The target is a thiamine-binding protein domain-containing protein from Campylobacterales, possibly just one domain of it.

Target sequence: MSLSVLVEFAMFPTSPDGRDGAGVSGGVSKIIDMIDKSGVPYKLTPMGTVFECGSMKDALGVIEKAYECLDDCERVYSSLKFDIRKDKSNRLTSKIASVEKTLGREVKH

Starting binder, an 83-residue minibinder: ESPEDRRVRRRLRRLGLSPEDIDEFLEERAPYPYAYAQYLEEVLLESEGKAEAIREFEQFAAAVRRSHPALARLVRALIRRLQ

Predicted complex (target, then binder):
Amino acid sequence: MSLSVLVEFAMFPTSPDGRDGAGVSGGVSKIIDMIDKSGVPYKLTPMGTVFECGSMKDALGVIEKAYECLDDCERVYSSLKFDIRKDKSNRLTSKIASVEKTLGREVKH
Amino acid sequence: ESPEDRRVRRRLRRLGLSPEDIDEFLEERAPYPYAYAQYLEEVLLESEGKAEAIREFEQFAAAVRRSHPALARLVRALIRRLQ
């Protein structure tokens, strides 16, 4: 049995970070780097980062690690959306391939 | 203009922001432009008055000033509308 948890989320600091000077760009880049290194399939979109996990526990774990990238910030804004389907897998990979086919070019980086 | 950019523009226009400021913001290609627009709306909705909203927007403008100057200008335009 497989579970596909597709998450669309954005997370960024809304206060200036006076101590390490990273700011919003630095914080967002750190989160994206963590997601990239985690190995989950992911895509950057204007709505946020979209990623896919095989369980809710794994998906929530990624979100927790994302916040840990910003835990020195006074205020953090985040939006989260879930699309959860049983007996599915590789939905994000197949969506990216479908977009590439429609556009006639490779989207993967 | 992409469908995503049109959705962002529509939300920012509802806040009373000028087409020129919105154009500069969209051209900057900051990540998550829709999430930024949602954040601005939620500050206005959830603040206990315009003074609190202005304080939050001043913090946010400072947070993005160096990395996303067009977004910072957009936020400052919103502050001016509240004053």
């Amino acid at each position: 049995m497989s579970l596909s948890v597709l998450v669309e989320f954005a997370m960024f600091p809304t206060s200036p970070d006076g101590r390490d000077g990273a700011g919003v760009s630095g914080g967002v880049s750190k989160i994206i780097d963590m997601i990239d290194k985690s190995g989950v399939p992911y895509k950057l979109t204007p709505m946020g980062t979209v990623f896919e996990c095989g369980s809710m526990k794994d998906a929530l774990g990624v979100i927790e690690k994302a916040y840990e990238c910003l835990d020195d910030c006074e205020r953090v804004y985040s939006s989260l959306k879930f699309d959860i389907r049983k007996d599915k897998s590789n939905r994000l990979t197949s969506k990216i391939a479908s977009v590439e086919k429609t556009l006639g070019r490779e989207v993967k980086h | 203009e992409s469908p995503e950019d049109r959705r962002v523009r529509r939300r920012l226009r509802r806040l009373g922001l000028s087409p020129e400021d919105i154009d500069e913001f969209l051209e900057e290609r900051a990540p998550y432009p829709y999430a930024y627009a949602q954040y601005l709306e939620e500050v206005l909705l959830e603040s206990e008055g315009k003074a609190e909203a202005i304080r939050e927007f001043e913090q946010f403008a400072a947070a993005v000033r160096r990395s996303h100057p067009a977004l910072a200008r957009l936020v400052r335009a919103l502050i001016r509308r509240l004053q």

The target's site combines strand residues such as Phe12 and Tyr77, a helix bearing Val24 and Val28, and loops carrying Thr14, Pro46 and Arg75. All structures and outcomes here are computed, not measured. Each variant changes the baseline, the best binder so far. The first baseline has no reliably modelled position on the target.

Q: Phe60, in the binder's fourth helix, has no dependable contacts yet. Is the Phe60 to Lys variant predicted to be a poorer binder than the baseline?

A: Yes, a poorer one. It too lacks a reliable pose, so contacts cannot explain the effect of trading an aromatic ring for a charge.

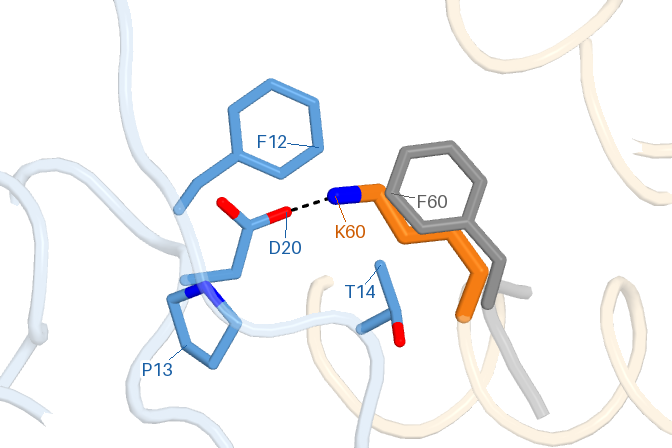
Phe60 to Lys near target Phe12, Pro13, Thr14 and Asp20, with the old side chain gray, the new one orange and target residues blue. Each close-up shows one of several predicted models, with close polar atoms joined by dashes; the discussion ignores those that don't recur across predictions.

Q: Gln38, in the binder's third helix, likewise has no known partner. Which way does predicted binding move with Gln38 to Glu?

A: Neither way to speak of. Adding a negative charge at similar size leaves the placement uncertain, and the baseline stays.

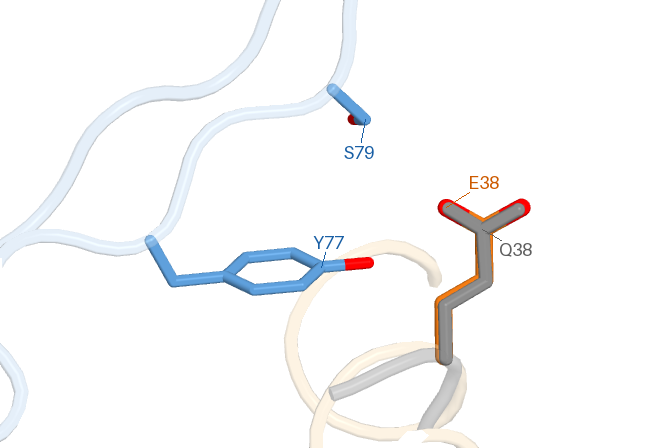
Gln38 to Glu near target Tyr77 and Ser79.

Q: Glu56 and Val64 lie in the binder's fourth helix, with no established contacts. If Glu56 to Ser and Val64 to Ala are introduced, what happens to predicted binding?

A: It increases, and this variant becomes the baseline. A credible pose appears, with Ser56 hydrogen bonding to target Arg75 and Ala64 grazing target Val24. Smaller side chains may let the helix approach, though neither change can be credited alone.

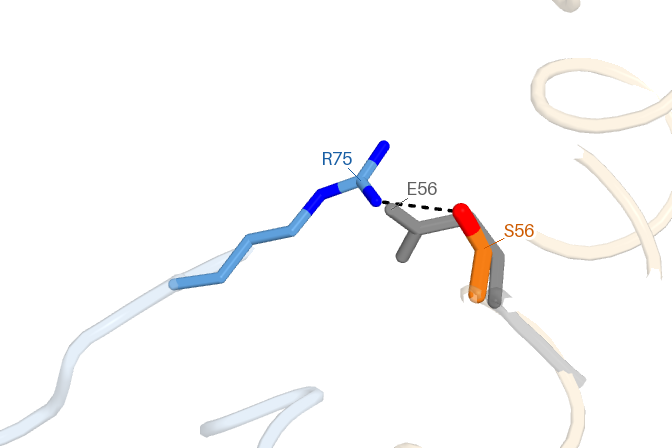
Glu56 to Ser beside target Arg75.

Q: The binder's loop residue Pro31 rests on target Val28. Its Phe60 lies against target Phe12, Thr14 and Val24, sharing a backbone hydrogen bond with Thr14. After Pro31 to Tyr and Phe60 to Ile, how well is it expected to bind?

A: Much less well, and its placement becomes uncertain again. Isoleucine may cover this patch less well than a flat ring, or the loop may need proline's stiffness.

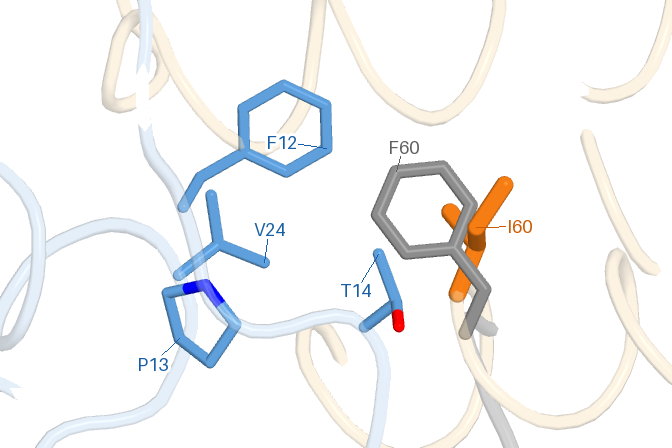
Phe60 to Ile, laid onto the earlier pose, with target Phe12, Pro13, Thr14 and Val24.

Q: With the binder's Phe60 on that same patch, would you expect Phe60 to Asn alone to bind more tightly or more loosely?

A: More loosely, the model predicts. Asn60 keeps the backbone bond to target Thr14 but loses the ring's packing. Binder Glu42 gains a hydrogen bond to target Tyr77, while binder Tyr39 stops packing on target Arg75. A small polar group is probably a poor cover for this largely nonpolar surface.

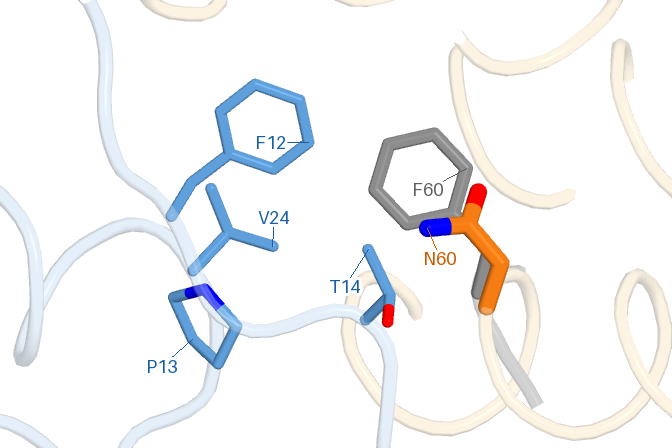
Phe60 to Asn with target Phe12, Pro13, Thr14 and Val24.

Q: Binder Ser56 hydrogen bonds to target Arg75. Binder Ala63, in the same helix, touches target Ser15 and bonds backbone to backbone with target Val24. Predicted gain, loss or no change from Ser56 to Glu and Ala63 to Met?

A: Loss, with no dependable pose left. Glutamate could in principle pair with arginine, but either longer side chain may hold the helix away from the target.

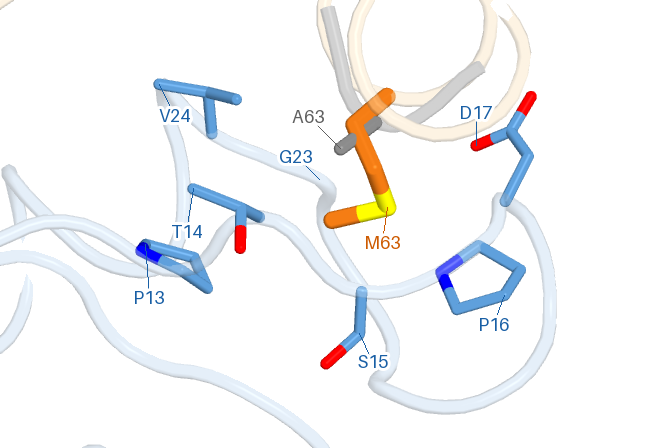
Ala63 to Met among target residues including Ser15, Pro16, Gly23 and Val24.

Q: Tyr39, in the binder's third helix, packs against target Thr14, Arg75 and Tyr77 and hydrogen bonds to Arg75. Is Tyr39 to Arg predicted to make a poorer binder?

A: Yes, far poorer, and the model can no longer place it with confidence. The change removes an aromatic surface and probably sets a positive charge beside the target's own arginine.

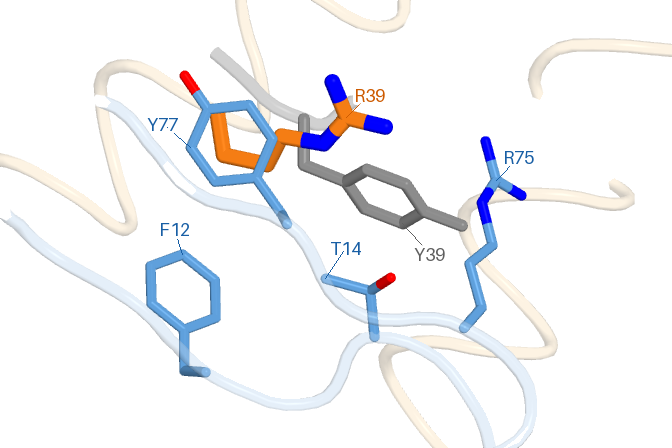
Tyr39 to Arg with target Phe12, Thr14, Arg75 and Tyr77.

Q: Pro33 begins the binder's third helix and leans on target Pro46. In which direction does Pro33 to Ser move predicted binding?

A: Sharply upward, giving a new baseline. Binder Ser33 and Ala35 form backbone hydrogen bonds with target Pro46, binder Tyr34 packs against it, and binder Tyr32 forms a backbone bond with target Thr45. Some packing on target Phe12, Val24 and Arg75 is lost. Serine has the backbone NH that proline lacks, which likely helps the helix tip dock onto this target loop.

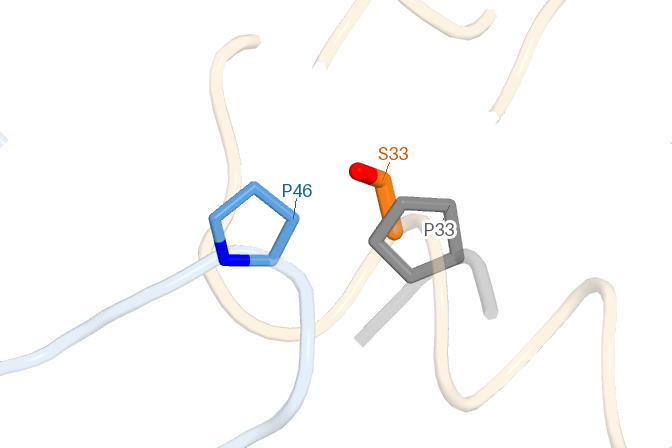
Pro33 to Ser beside target Pro46.

Q: Binder Ala35 has that backbone bond to target Pro46, and binder Tyr39 now lies on target Phe12, Thr14 and Tyr77. What happens to predicted binding with Ala35 to Ile and Tyr39 to Trp?

A: It decreases greatly. Ile35 reaches target Ala10, Phe12, Met47, Tyr77 and Ser79 but loses the backbone bond, and Trp39 no longer meets target Phe12. Binder Ser67 also loses hydrogen bonds to target Val24 and Ser25. Despite new contacts, the added bulk may unseat the binder.

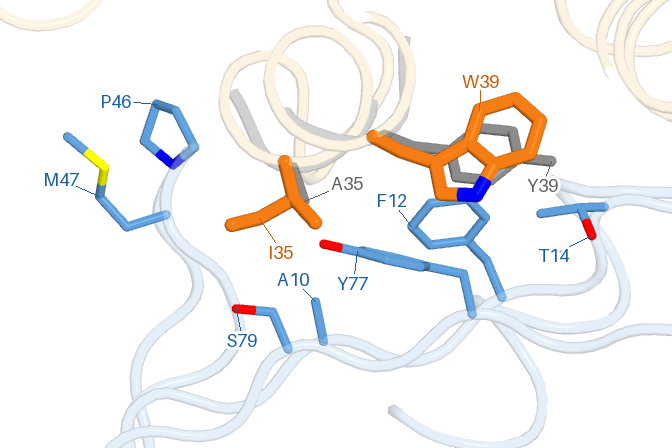
Ala35 to Ile and Tyr39 to Trp with target residues including Phe12, Pro46, Met47 and Tyr77.

Q: Glu46, in the binder's third helix, makes no lasting contact with the target. After Glu46 to Gly, how well is the binder expected to bind?

A: Far less well, with no reliable pose. Direct contacts do not explain this. Glycine favors flexibility and may weaken a helix that carries much of the interface.

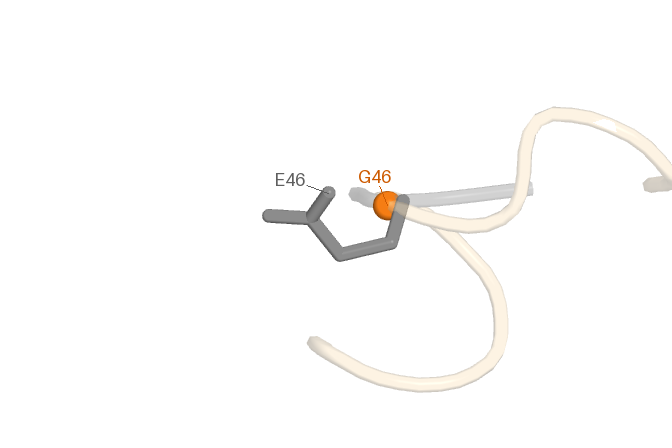
Glu46 to Gly, laid onto the earlier pose, with no target residue close enough to draw.

Q: Binder Ala35 meets target Pro46 through its backbone. Would you expect Ala35 to Gly to bind more tightly or more loosely?

A: More loosely, by prediction. Gly35 only brushes target Phe12 and Tyr77, and its backbone bond disappears. The preceding binder loop gains packing, but binder Tyr34 leaves target Pro46. Alanine may steady the helix tip while taking little room.

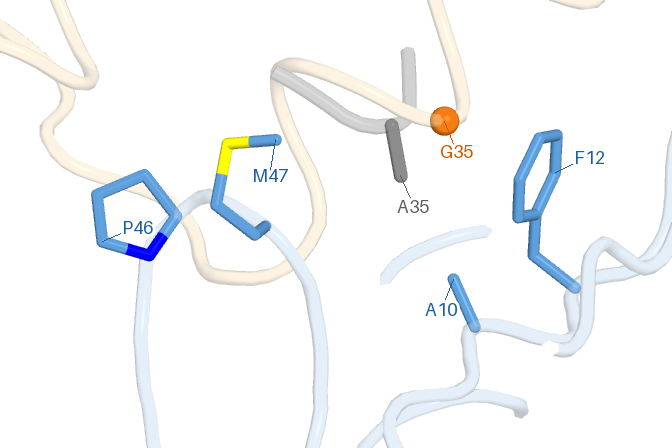
Ala35 to Gly with target Ala10, Phe12, Pro46 and Met47.

Q: Binder Ala63 sits against target Ser15 and Val24, while the binder's loop residue His68 just grazes target Ser25. Predicted gain, loss or no change from Ala63 to Trp and His68 to Tyr?

A: Loss. Trp63 packs on target Pro13 and Val28 and hydrogen bonds to the backbone of target Gly26, but gives up the bond to Val24. Tyr68 finds no stable partner. The large tryptophan may displace the helix, though the two effects cannot be separated.

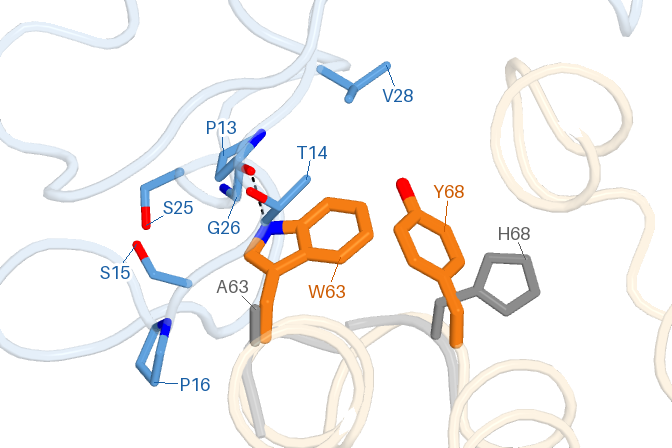
Ala63 to Trp and His68 to Tyr with target residues including Pro13, Ser25, Gly26 and Val28.

Q: The binder's loop residue Tyr32 packs on target Ala10, Val28 and Gly48, hydrogen bonding to Thr49 and the backbone of Thr45. Binder Ala63 adjoins target Ser15 and Val24. Are Tyr32 to Leu and Ala63 to Val predicted to make a poorer binder?

A: Yes, much poorer. Leu32 keeps the packing without the hydrogen bonds. Val63 keeps its backbone bond and touches target Pro13 through Pro16, Gly23 and Val24, which may mean crowding. Either change could be responsible.

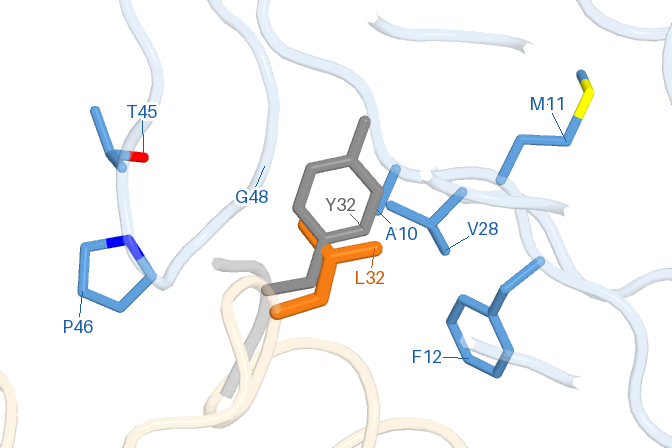
Tyr32 to Leu with target residues including Ala10, Val28, Thr45 and Gly48.

Q: Binder Tyr32 has those same contacts, and binder His68 skims target Ser25. Which way does predicted binding move with Tyr32 to Met and His68 to Asp?

A: It stays about level, and the baseline stands. Met32, like leucine, keeps the packing and loses the hydrogen bonds. Asp68 packs on and hydrogen bonds to target Ser25, as binder Ser67 loses contacts there. Tyrosine's bonds may be dispensable, or Asp68 may offset their loss.

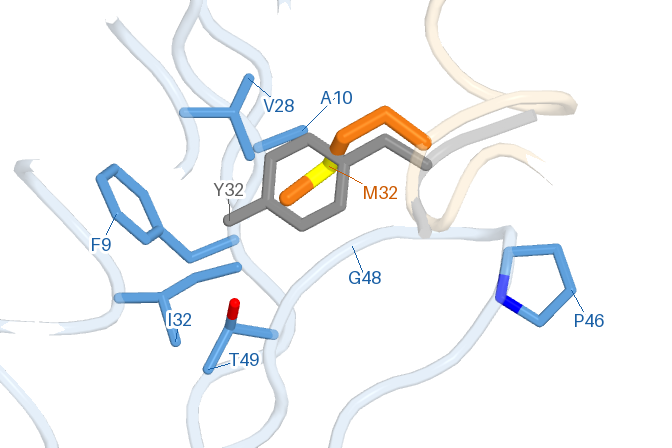
Tyr32 to Met with target residues including Ala10, Val28, Ile32 and Thr49.

Q: Binder Ala63 touches target Ser15 and bonds to target Val24, whereas Arg66, further along its helix, has no regular partner. What happens to predicted binding with Ala63 to Leu and Arg66 to His?

A: It decreases steeply. Leu63 presses on the same target residues as valine did and loses the backbone bond, while binder Ala62 leaves target Pro16. His66 stays out of contact. Every enlargement of Ala63 has accompanied a predicted loss, suggesting tight space, although none was tested alone.

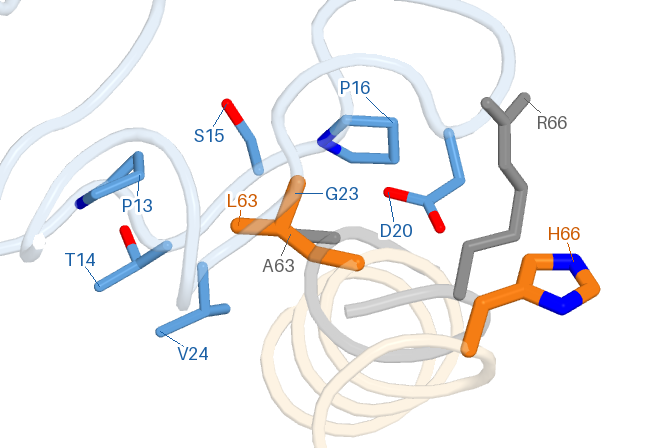
Ala63 to Leu and Arg66 to His with target residues including Pro13, Ser15, Pro16 and Val24.

Q: Ala37, in the binder's third helix, has no persistent target contact, and binder His68 only brushes target Ser25. After Ala37 to Val and His68 to Gln, how well is the binder expected to bind?

A: Better than before, so both changes join the baseline. Gln68 packs on target Ser25 and hydrogen bonds to its backbone, while Val37 remains out of contact. Binder Tyr32 gains packing on target Ile32, though binder Tyr32 and Ala35 lose their backbone bonds. Glutamine's flexible amide plausibly suits Ser25, but Val37 could contribute indirectly.

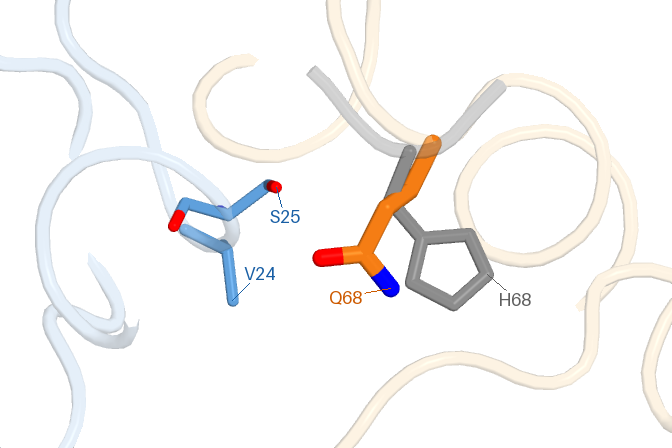
His68 to Gln with target Val24 and Ser25.

Q: Binder Glu46 has no steady partner, and binder Arg66 now grazes target Gly21. Would you expect Glu46 to Gly with Arg66 to Thr to bind more tightly or more loosely?

A: Much more loosely, the model predicts. The binder adopts a different pose, with neither new residue in lasting contact. Glycine may again loosen the third helix, though the threonine's share is unknown.

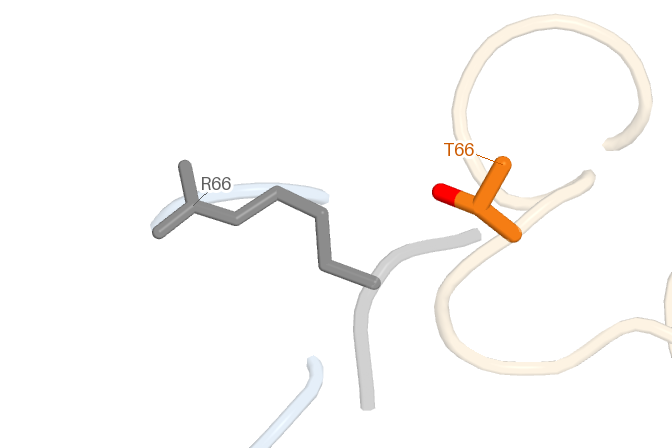
Arg66 to Thr, with the old binder laid onto the new pose and no target residue close enough to draw.

The best design overall carries Pro33 to Ser, Ala37 to Val, Glu56 to Ser, Val64 to Ala and His68 to Gln. It has a confidently modelled interface and is predicted to bind far better than the starting binder.

Final sequence: ESPEDRRVRRRLRRLGLSPEDIDEFLEERAPYSYAYVQYLEEVLLESEGKAEAIRSFEQFAAAARRSQPALARLVRALIRRLQ

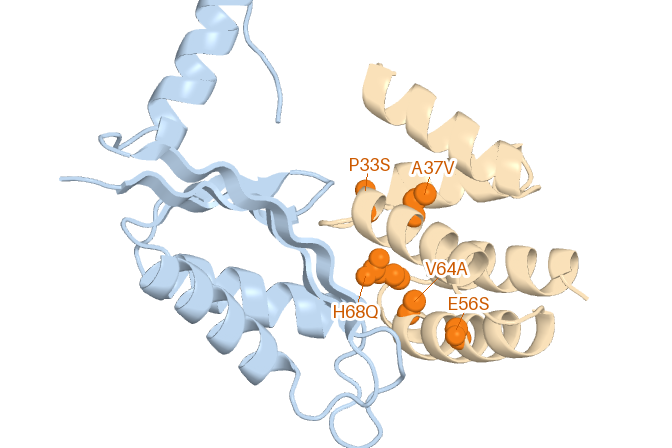
The final complex, with the target pale blue, the binder pale orange and side chains that differ from the start as orange spheres.

For this target, the predictions favor aromatic cover for target Phe12 and its neighbors, supplied by binder Tyr36, Tyr39 and Phe60. They favor a free backbone NH at binder position 33, where Ser33 joins Tyr34 in bonding to target Pro46. Binder position 32 appears to need nonpolar bulk against target Ala10 and Val28, from tyrosine or possibly methionine. Alanine is preferred at binder positions 35 and 63. At the edges, polar side chains appear to suit: binder Ser56 for target Arg75, Gln59 for target Glu74 and Gln68 for target Ser25.

On the binder, the predictions argue against proline at 33, arginine at 39, polar replacements for Phe60, extra bulk at 35 or 63, and glycine at 35 or 46, even though Glu46 makes no steady contact with the target.